The site on this target, a RelE/ParE family toxin from Microcystis, posed a problem of mixed chemistry. Greasy side chains lay beside polar and positively charged ones, mostly on helices, and a binder had to cover the first kind without stranding the second.

Target sequence: MKSKSSIGIGPIFQRDLFNLPKSEAGAALKTFRKISQLTWEQSGQDQGLKWEKINSKKGQKGENLYSFIIRQKYRAIAAREGDYLRILSLHSDYAIAYQ

Starting nanobody: QVQLVESGGGLVQAGGSLRLSCTASGRGFSVLFAAWFRQAPGKEREFLATVFWAGGTTYYMDSVKGRFTISRDKGKNTVYLQMDSLKPEDTAVYYCTAIVERGDFDFYWGQGTQVTVSS

In silico complex, binder last:
């Protein structure tokens, strides 16, 4: 049985949700729900998510970092531990997302 | 259709404690995130703390970290703010807010509860 991704929400990103316009926060939440219904492999095949590995840095525990697209407008940054994805931040500026 | 009601505000001496409560009521909704903000006279509304409803993960602004604790009771649809070591600068109207799911996602705000900290 293949395991679907489990989504966690990092504490800084929780703050950022309350600072987004309602429609953008809603789009982010719908995207997280979509990802949680897929395995990691299925997410990687999804043309709308456009996952990219971030090679320039690691998470605090050495985790690989990845980005994905929300509504063709924002990139979210996630740390991956197997089937667990922890959402760290949301950015509209591509350069800031990869810092 | 979803209503947030704060309670627990009042007058307290510096160094004292208060516990704020905020209960979400309505039909057919799930709380996803809850947060506390405050607004002091002449200042902009300030974010203080948030909790992820399902997982219980919390975040605090530095100004209140270590003194304030956000928590929730899923069975009562209630979020709390325990405020300890209160200072006169904590005097403000405190608002709860929540992101809820009712088919779609929506944001709700309470009416606010006054907290006054005397020296």
């Amino acid at each position: 049985m293949k395991s679907k991704s489990s989504i966690g929400i990092g504490p800084i990103f929780q703050r950022d949700l309350f600072n987004l316009p309602k429609s953008e926060a809603g789009a982010a939440l719908k995207t997280f729900r979509k990802i949680s219904q897929l395995t990691w492999e299925q997410s990687g095949q999804d043309q709308g998510l456009k996952w990219e590995k971030i090679n320039s840095k690691k998470g605090q525990k050495g985790e690989n970092l990845y980005s994905f697209i929300i509504r063709q407008k924002y990139r979210a940054i996630a740390a991956r531990e197997g089937d667990y994805l922890r959402i760290l931040s949301l950015h509209s500026d591509y350069a800031i997302a990869y810092q | 259709q979803v209503q947030l009601v704060e309670s627990g505000g009042g007058l307290v001496q510096a160094g004292g404690s208060l516990r704020l409560s905020c209960t979400a009521s309505g039909r057919g909704f799930s709380v996803l995130f809850a947060a506390w903000f405050r607004q002091a006279p002449g200042k902009e509304r300030e974010f203080l703390a948030t909790v992820f409803w399902a997982g219980g993960t919390t975040y605090y602004m530095d100004s209140v970290k270590g003194r304030f604790t956000i928590s929730r009771d899923k069975g009562k649809n209630t979020v709390y703010l325990q405020m300890d070591s209160l200072k006169p600068e904590d005097t403000a109207v405190y608002y709860c807010t929540a992101i809820v799911e009712r088919g779609d996602f929506d944001f709700y705000w309470g009416q606010g509860t006054q907290v006054t900290v005397s020296s």

Numbering runs sequentially along each chain, not by an antibody scheme. All structures and changes in binding described here were computed, and none was measured.

At the start, the binder's Phe33, Ala35, Phe37, Thr50, Thr97, Ile99 and Phe107 surrounded the target's Phe18. Its CDR2 loop lay along target residues Ile9 to Arg15, while acidic side chains in CDR3 paired with the target's Lys22, Lys30 and Arg33. This design was the first reference, the best so far, on which each variant was built and against which it was judged.

## Variant 1

Introducing alanine 35 to tyrosine and phenylalanine 107 to methionine sharply lowered the binder's predicted affinity. No reliable pose emerged. Both original residues had touched the target's Phe18, and tyrosine may have been too large for alanine's place, though the swaps were not tested separately.

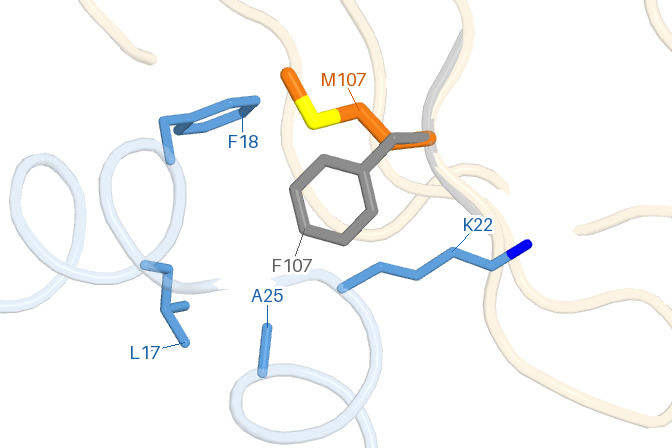
Phenylalanine 107 to methionine, overlaid on the reference pose near target Leu17, Phe18, Lys22 and Ala25, with the old side chain gray, the new one orange and target residues blue. Dashes in these pictures mark polar contacts in a single prediction; the text counts only contacts that most of the models share.

## Variant 2

According to the structural model, phenylalanine 52 to methionine increased binding. This CDR2 residue kept its packing against the target's Ile9 and its backbone hydrogen bond to Gln14, while the binder's Asp106 lost its salt bridge to the target's Lys22. The contacts did not explain the gain. This variant became the reference.

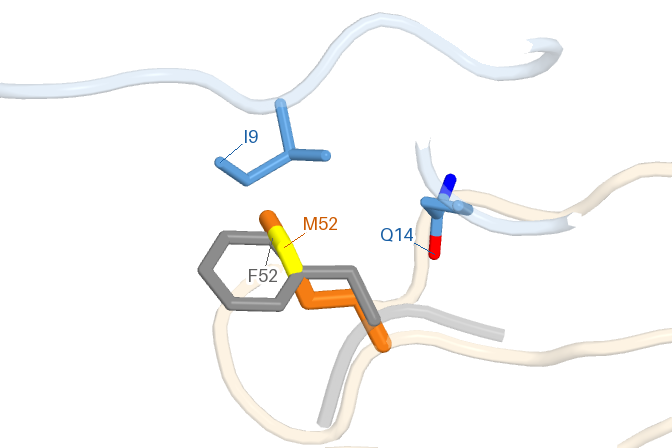
Phenylalanine 52 to methionine, with target Ile9 and Gln14.

## Variant 3

In our computational screen, phenylalanine 33 to tyrosine, phenylalanine 105 to aspartate, aspartate 106 to tyrosine and phenylalanine 107 to isoleucine were together predicted to strengthen binding. The pose shifted. In CDR1, Tyr33 gave up the target's Leu17 and Phe18 but hydrogen-bonded to the backbone of Ile9. In CDR3, Ile107 left the target's Lys22 and Ala25 for the greasier Leu17, Phe18 and Leu29. Asp105 formed a salt bridge with the target's Arg33, and Tyr106 only grazed Leu29.

Elsewhere, the binder's Thr50 and Arg45 gained hydrogen bonds to the target's Gln14 and Asn19, respectively, while Tyr59 lost its bond to Arg15 and Met52 came off Ile9. No single swap could take the credit, and all four entered the reference.

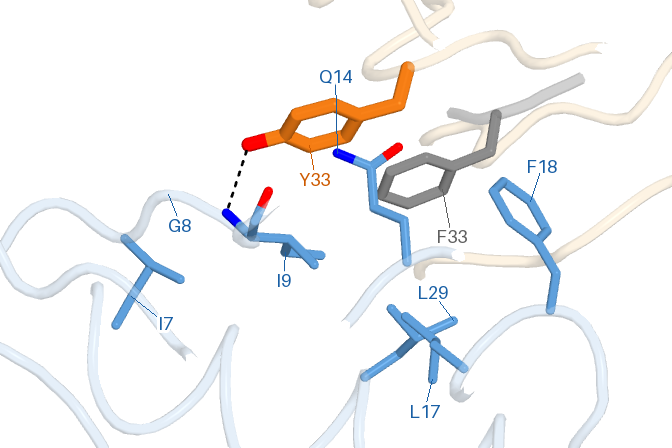
Phenylalanine 33 to tyrosine, with target Ile9, Gln14, Leu17 and Phe18.

## Variant 4

With isoleucine 99 to phenylalanine, the binder was expected to grip the target far worse. Ile99, in CDR3, had rested against the target's Phe18 and Leu29. The variant could not be placed with confidence, suggesting that the larger ring was poorly accommodated in this version of the loop.

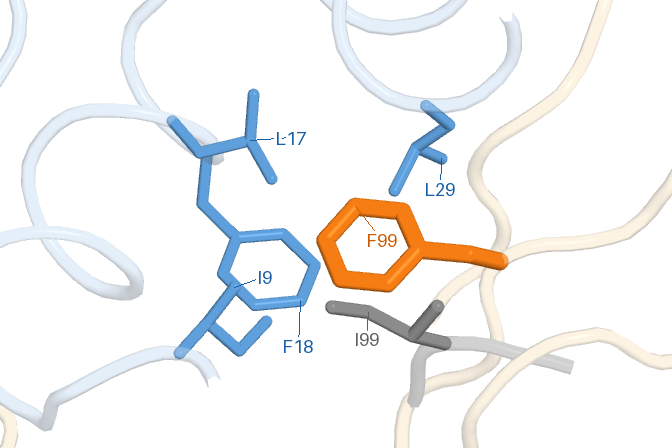
Isoleucine 99 to phenylalanine, with target Ile9, Leu17, Phe18 and Leu29.

## Variant 5

Introducing glutamate 101 to leucine and aspartate 105 to arginine greatly reduced predicted affinity. Glu101 had brushed the target's Arg33, and Asp105 had paired with it and touched Leu29. Neither replacement held a lasting contact. Trading two negative charges for a net positive one probably suited this basic patch badly.

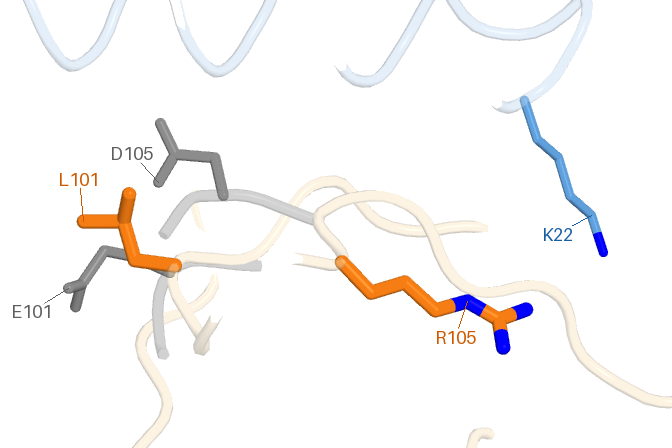
Aspartate 105 to arginine and glutamate 101 to leucine, with the old binder overlaid on the new pose and target Lys22 drawn.

## Variant 6

According to the model, tyrosine 33 to phenylalanine, alanine 35 to proline, alanine 98 to glycine and aspartate 105 to serine greatly decreased binding. Phe33 reached the target's Phe18 but lacked the hydroxyl for bonding to Ile9. Pro35 stayed against Phe18, Gly98 lost a faint contact with it, and Ser105 kept the target's Leu29 without the salt bridge to Arg33. The two missing polar links were plausible causes.

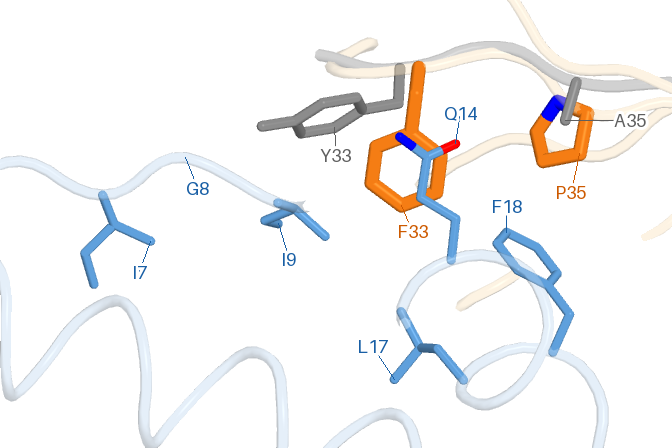
Tyrosine 33 to phenylalanine and alanine 35 to proline, with target Ile9, Gln14, Leu17 and Phe18.

## Variant 7

Our screen predicted that tyrosine 33 to valine, alanine 98 to isoleucine, isoleucine 99 to lysine and aspartate 105 to leucine would severely weaken binding. No trustworthy complex resulted. The swaps removed the groups that had bonded to the target's Ile9 and Arg33, and Lys99 may have brought a charge against its nonpolar Phe18 and Leu29.

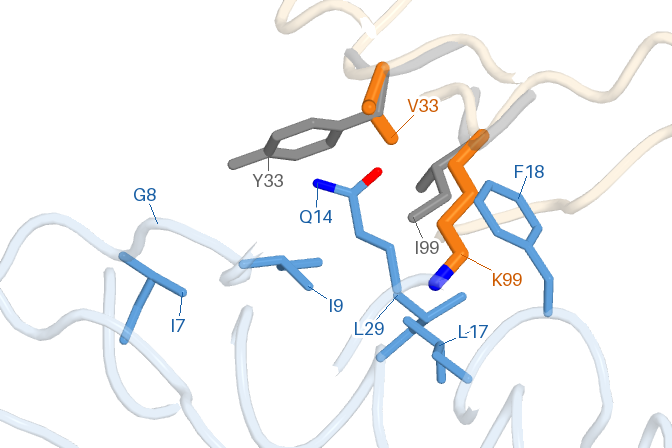
Isoleucine 99 to lysine and tyrosine 33 to valine, overlaid on the reference pose near target Ile9, Gln14, Phe18 and Leu29.

## Variant 8

With serine 30 to arginine, tyrosine 33 to phenylalanine, isoleucine 99 to leucine and aspartate 105 to phenylalanine, the modelled grip was much worse. Position 30 stayed clear of the target. Leu99 added a contact with the target's Leu17, and Phe105 lay against Leu29 and Arg33. This packing apparently did not repay the loss of the Ile9 hydrogen bond, the Arg33 salt bridge and CDR2 contacts with the target's Pro11 and Ile12.

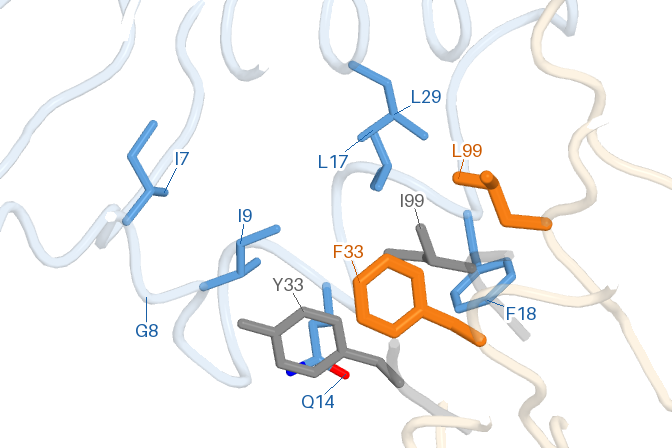
Tyrosine 33 to phenylalanine and isoleucine 99 to leucine, with target Ile9, Leu17, Phe18 and Leu29.

## Variant 9

Introducing leucine 32 to tyrosine, tyrosine 33 to isoleucine, threonine 97 to histidine and isoleucine 107 to leucine cut predicted affinity steeply. The pose became uncertain. Thr97 and Ile107 had both flanked the target's Phe18, so reshaping them may have spoiled that fit, and Ile33 could not supply tyrosine's hydrogen bond.

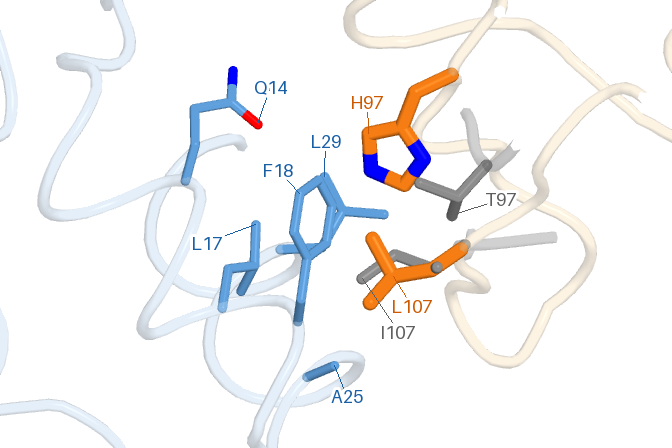
Isoleucine 107 to leucine and threonine 97 to histidine, with target Leu17, Phe18, Ala25 and Leu29.

## Variant 10

According to the model, threonine 50 to aspartate, tyrosine 59 to phenylalanine, threonine 97 to leucine and tyrosine 106 to arginine decreased binding heavily. No dependable pose was found. Thr50 had both touched the target's Pro11 and bonded to Gln14, a partly greasy setting where a carboxylate may have been costly to bury.

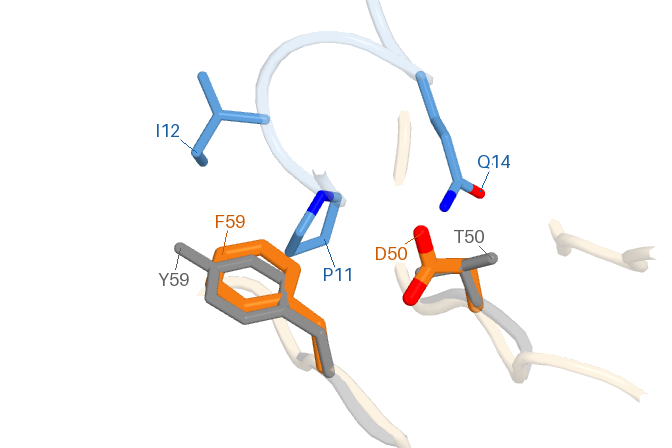
Tyrosine 59 to phenylalanine and threonine 50 to aspartate, overlaid on the reference pose near target Pro11, Ile12 and Gln14.

## Variant 11

In our screen, threonine 50 to serine, tyrosine 59 to phenylalanine, aspartate 105 to glutamine and tyrosine 106 to phenylalanine were predicted to weaken binding greatly. Ser50 kept the hydrogen bond to the target's Gln14 but, lacking threonine's methyl group, lost the packing there and on Pro11. Both new phenylalanines kept the old contacts. Gln105 gave up the salt bridge to the target's Arg33, which the binder's Asp104 took over. The binder's Arg45 and Ile99 also let go of the target's Asn19 and Leu29, respectively, so small losses may have added up.

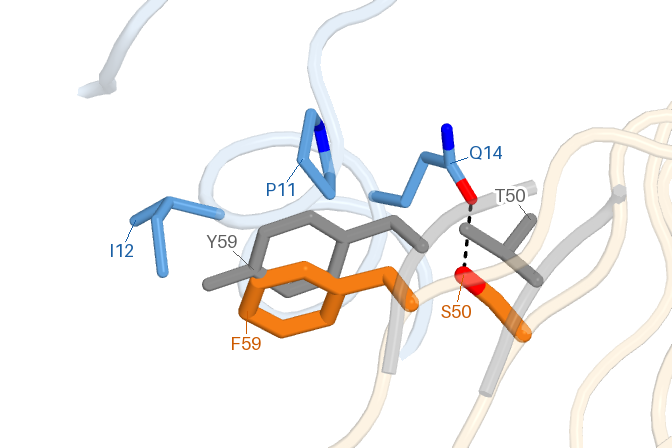
Tyrosine 59 to phenylalanine and threonine 50 to serine, with target Pro11, Ile12 and Gln14.

## Variant 12

With leucine 32 to glutamate, alanine 35 to tryptophan, threonine 97 to leucine and glutamate 101 to tryptophan, the predicted grip was far poorer. The binder found no convincing placement. Ala35 and Thr97 had already reached the target's Phe18, so larger replacements probably crowded it.

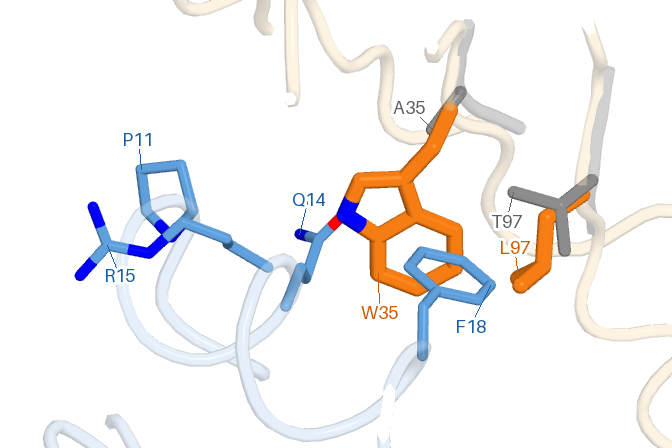
Alanine 35 to tryptophan and threonine 97 to leucine, overlaid on the reference pose near target Gln14, Arg15 and Phe18.

## Variant 13

Introducing tyrosine 33 to threonine, tyrosine 59 to isoleucine, aspartate 104 to tryptophan and isoleucine 107 to lysine lowered computed affinity drastically. The complex could not be modelled reliably. Two rings that had covered the target's Ile9 to Gln14 stretch were gone, and Lys107 was likely a poor match for its Leu17, Phe18 and Leu29.

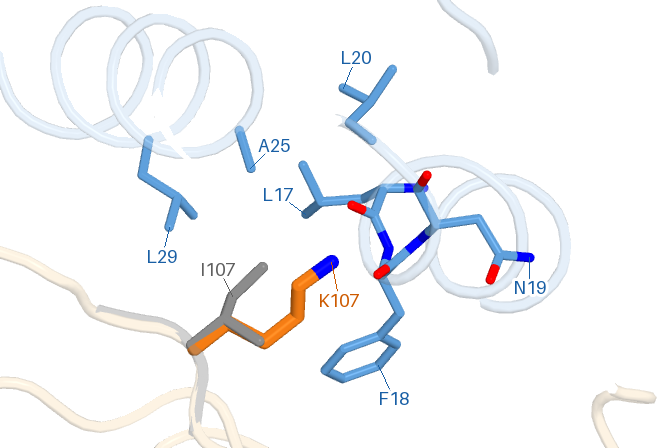
Isoleucine 107 to lysine, overlaid on the reference pose near target Leu17, Phe18, Ala25 and Leu29.

## Variant 14

According to the model, tyrosine 33 to phenylalanine alone greatly decreased binding. No pose was well supported. The swap removed only the hydroxyl, which pointed to its hydrogen bond with the target's Ile9 backbone as an anchor for this reference. Other designs had docked with Phe33, so the bond was not required for every pose.

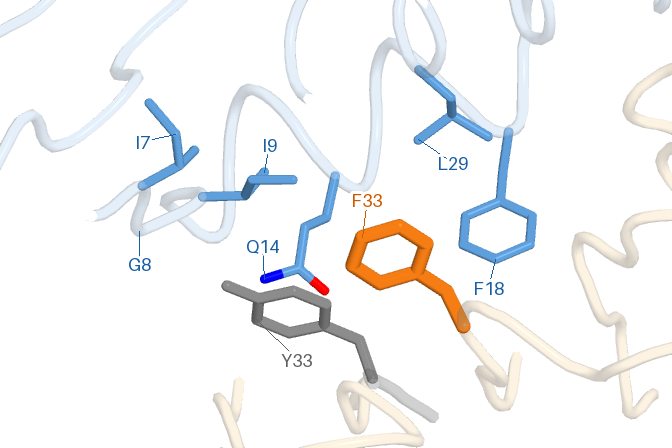
Tyrosine 33 to phenylalanine, with target Gly8, Ile9, Gln14 and Phe18.

## Variant 15

Our screen predicted much weaker binding for tyrosine 33 to phenylalanine, glutamate 101 to aspartate, aspartate 105 to phenylalanine and isoleucine 107 to phenylalanine. With three original rings restored, the pose shifted and the contacts resembled the starting ones. Phe107 returned to the target's Lys22 and Ala25, Phe105 spread over Leu29, Lys30 and Arg33, and Asp101 paired with Arg33. The hydrogen bonds from the binder's positions 33, 45 and 50 disappeared, which probably outweighed these gains.

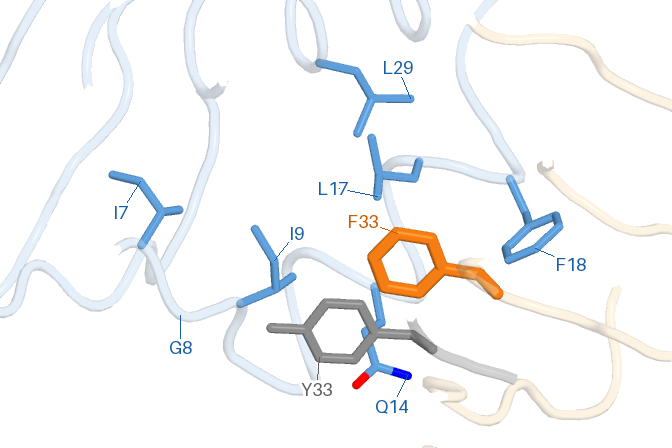
Tyrosine 33 to phenylalanine, with target Ile9, Gln14, Leu17 and Phe18.

## Variant 16

With isoleucine 99 to phenylalanine and aspartate 105 to phenylalanine, the binder was predicted to grip the target better. Phe99 kept the target's Phe18 and Leu29 and added Ile9 and Phe32. Phe105 packed against the target's Leu29, Phe32 and Arg33. Although Asp105's salt bridge was gone, the binder's Asp104 now paired with Arg33, and the backbone of Gly103 hydrogen-bonded to it.

Phe99 alone had fared badly in variant 4, so its benefit depended on position 105. The two rings seemed to form a joint hydrophobic surface while their neighbours satisfied the charge. Both entered the reference.

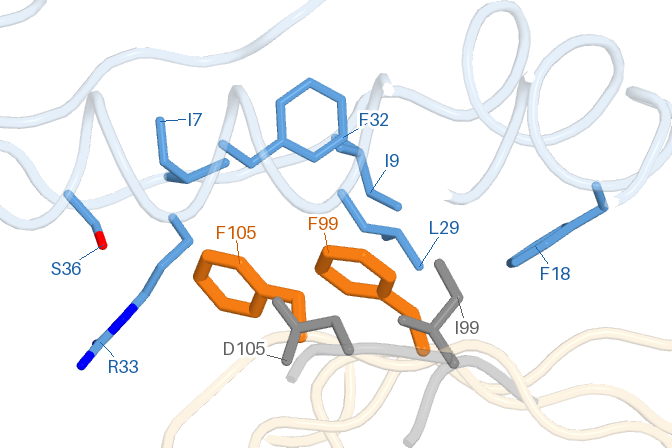
Isoleucine 99 to phenylalanine and aspartate 105 to phenylalanine, with target Ile9, Phe18, Leu29, Phe32 and Arg33.

## Variant 17

Introducing tyrosine 33 to lysine, tyrosine 59 to asparagine, glycine 103 to glutamine and phenylalanine 105 to arginine sharply lowered predicted affinity. No credible pose remained. Three packing rings had become polar or charged, and Arg105 may have repelled the target's Arg33. Losing glycine could also have disturbed the backbone that bonded to that arginine.

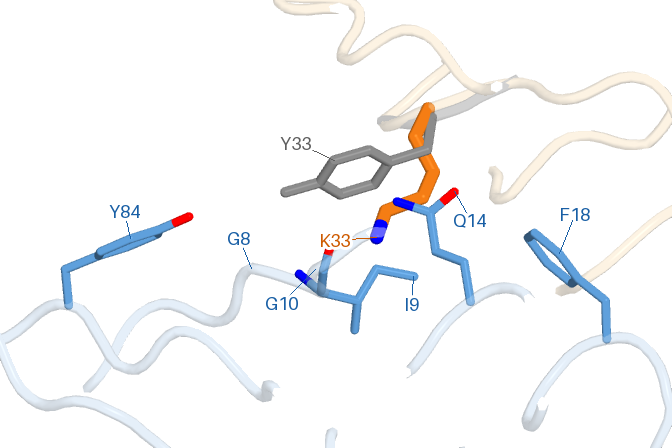
Tyrosine 33 to lysine, overlaid on the reference pose near target Ile9, Gln14, Phe18 and Tyr84.

## What the predictions favored

Variant 16 was the best design overall, with a confidently modelled interface and far better predicted binding than the start. It carried the new residues Tyr33, Met52, Phe99, Tyr106 and Ile107, while position 105 had returned to phenylalanine.

Final sequence: QVQLVESGGGLVQAGGSLRLSCTASGRGFSVLYAAWFRQAPGKEREFLATVMWAGGTTYYMDSVKGRFTISRDKGKNTVYLQMDSLKPEDTAVYYCTAFVERGDFYIYWGQGTQVTVSS

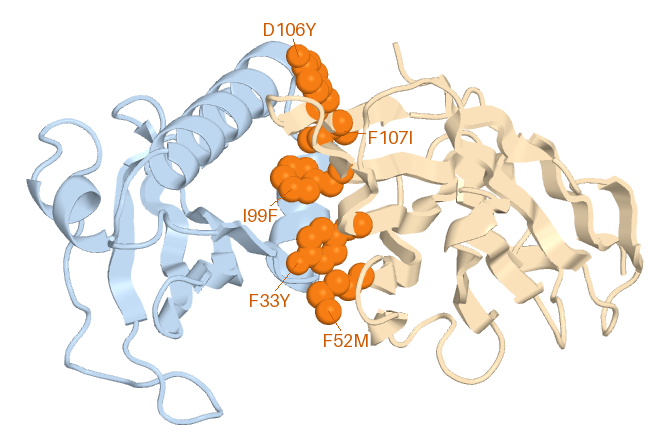
The final complex, with the target pale blue, the binder pale orange and side chains that differ from the start as orange spheres.

The predictions favored a close, largely nonpolar enclosure for the target's Phe18, made of small binder residues at 35 and 97, the framework rings Phe37 and Trp109, and Phe99 and Ile107. Phenylalanines at 99 and 105, taken together, extended this cover over the target's Leu29 and Phe32.

Around that core, they favored tyrosine at binder position 33 to bond with the target's Ile9 backbone, threonine at 50 for Pro11 and Gln14, and rings at 59 for Pro11 and Ile12 and at 47 for Arg15. The target's Arg33 was met by the binder's acidic Asp104 and the backbone of Gly103. Met52 and Tyr106 had no clear role in the final interface.

The clearest thing to avoid was removing the Tyr33 hydroxyl. Bulk at 35 or 97, charge at 50, 99 or 107, and arginine at 105 also accompanied large predicted losses, though always alongside other swaps.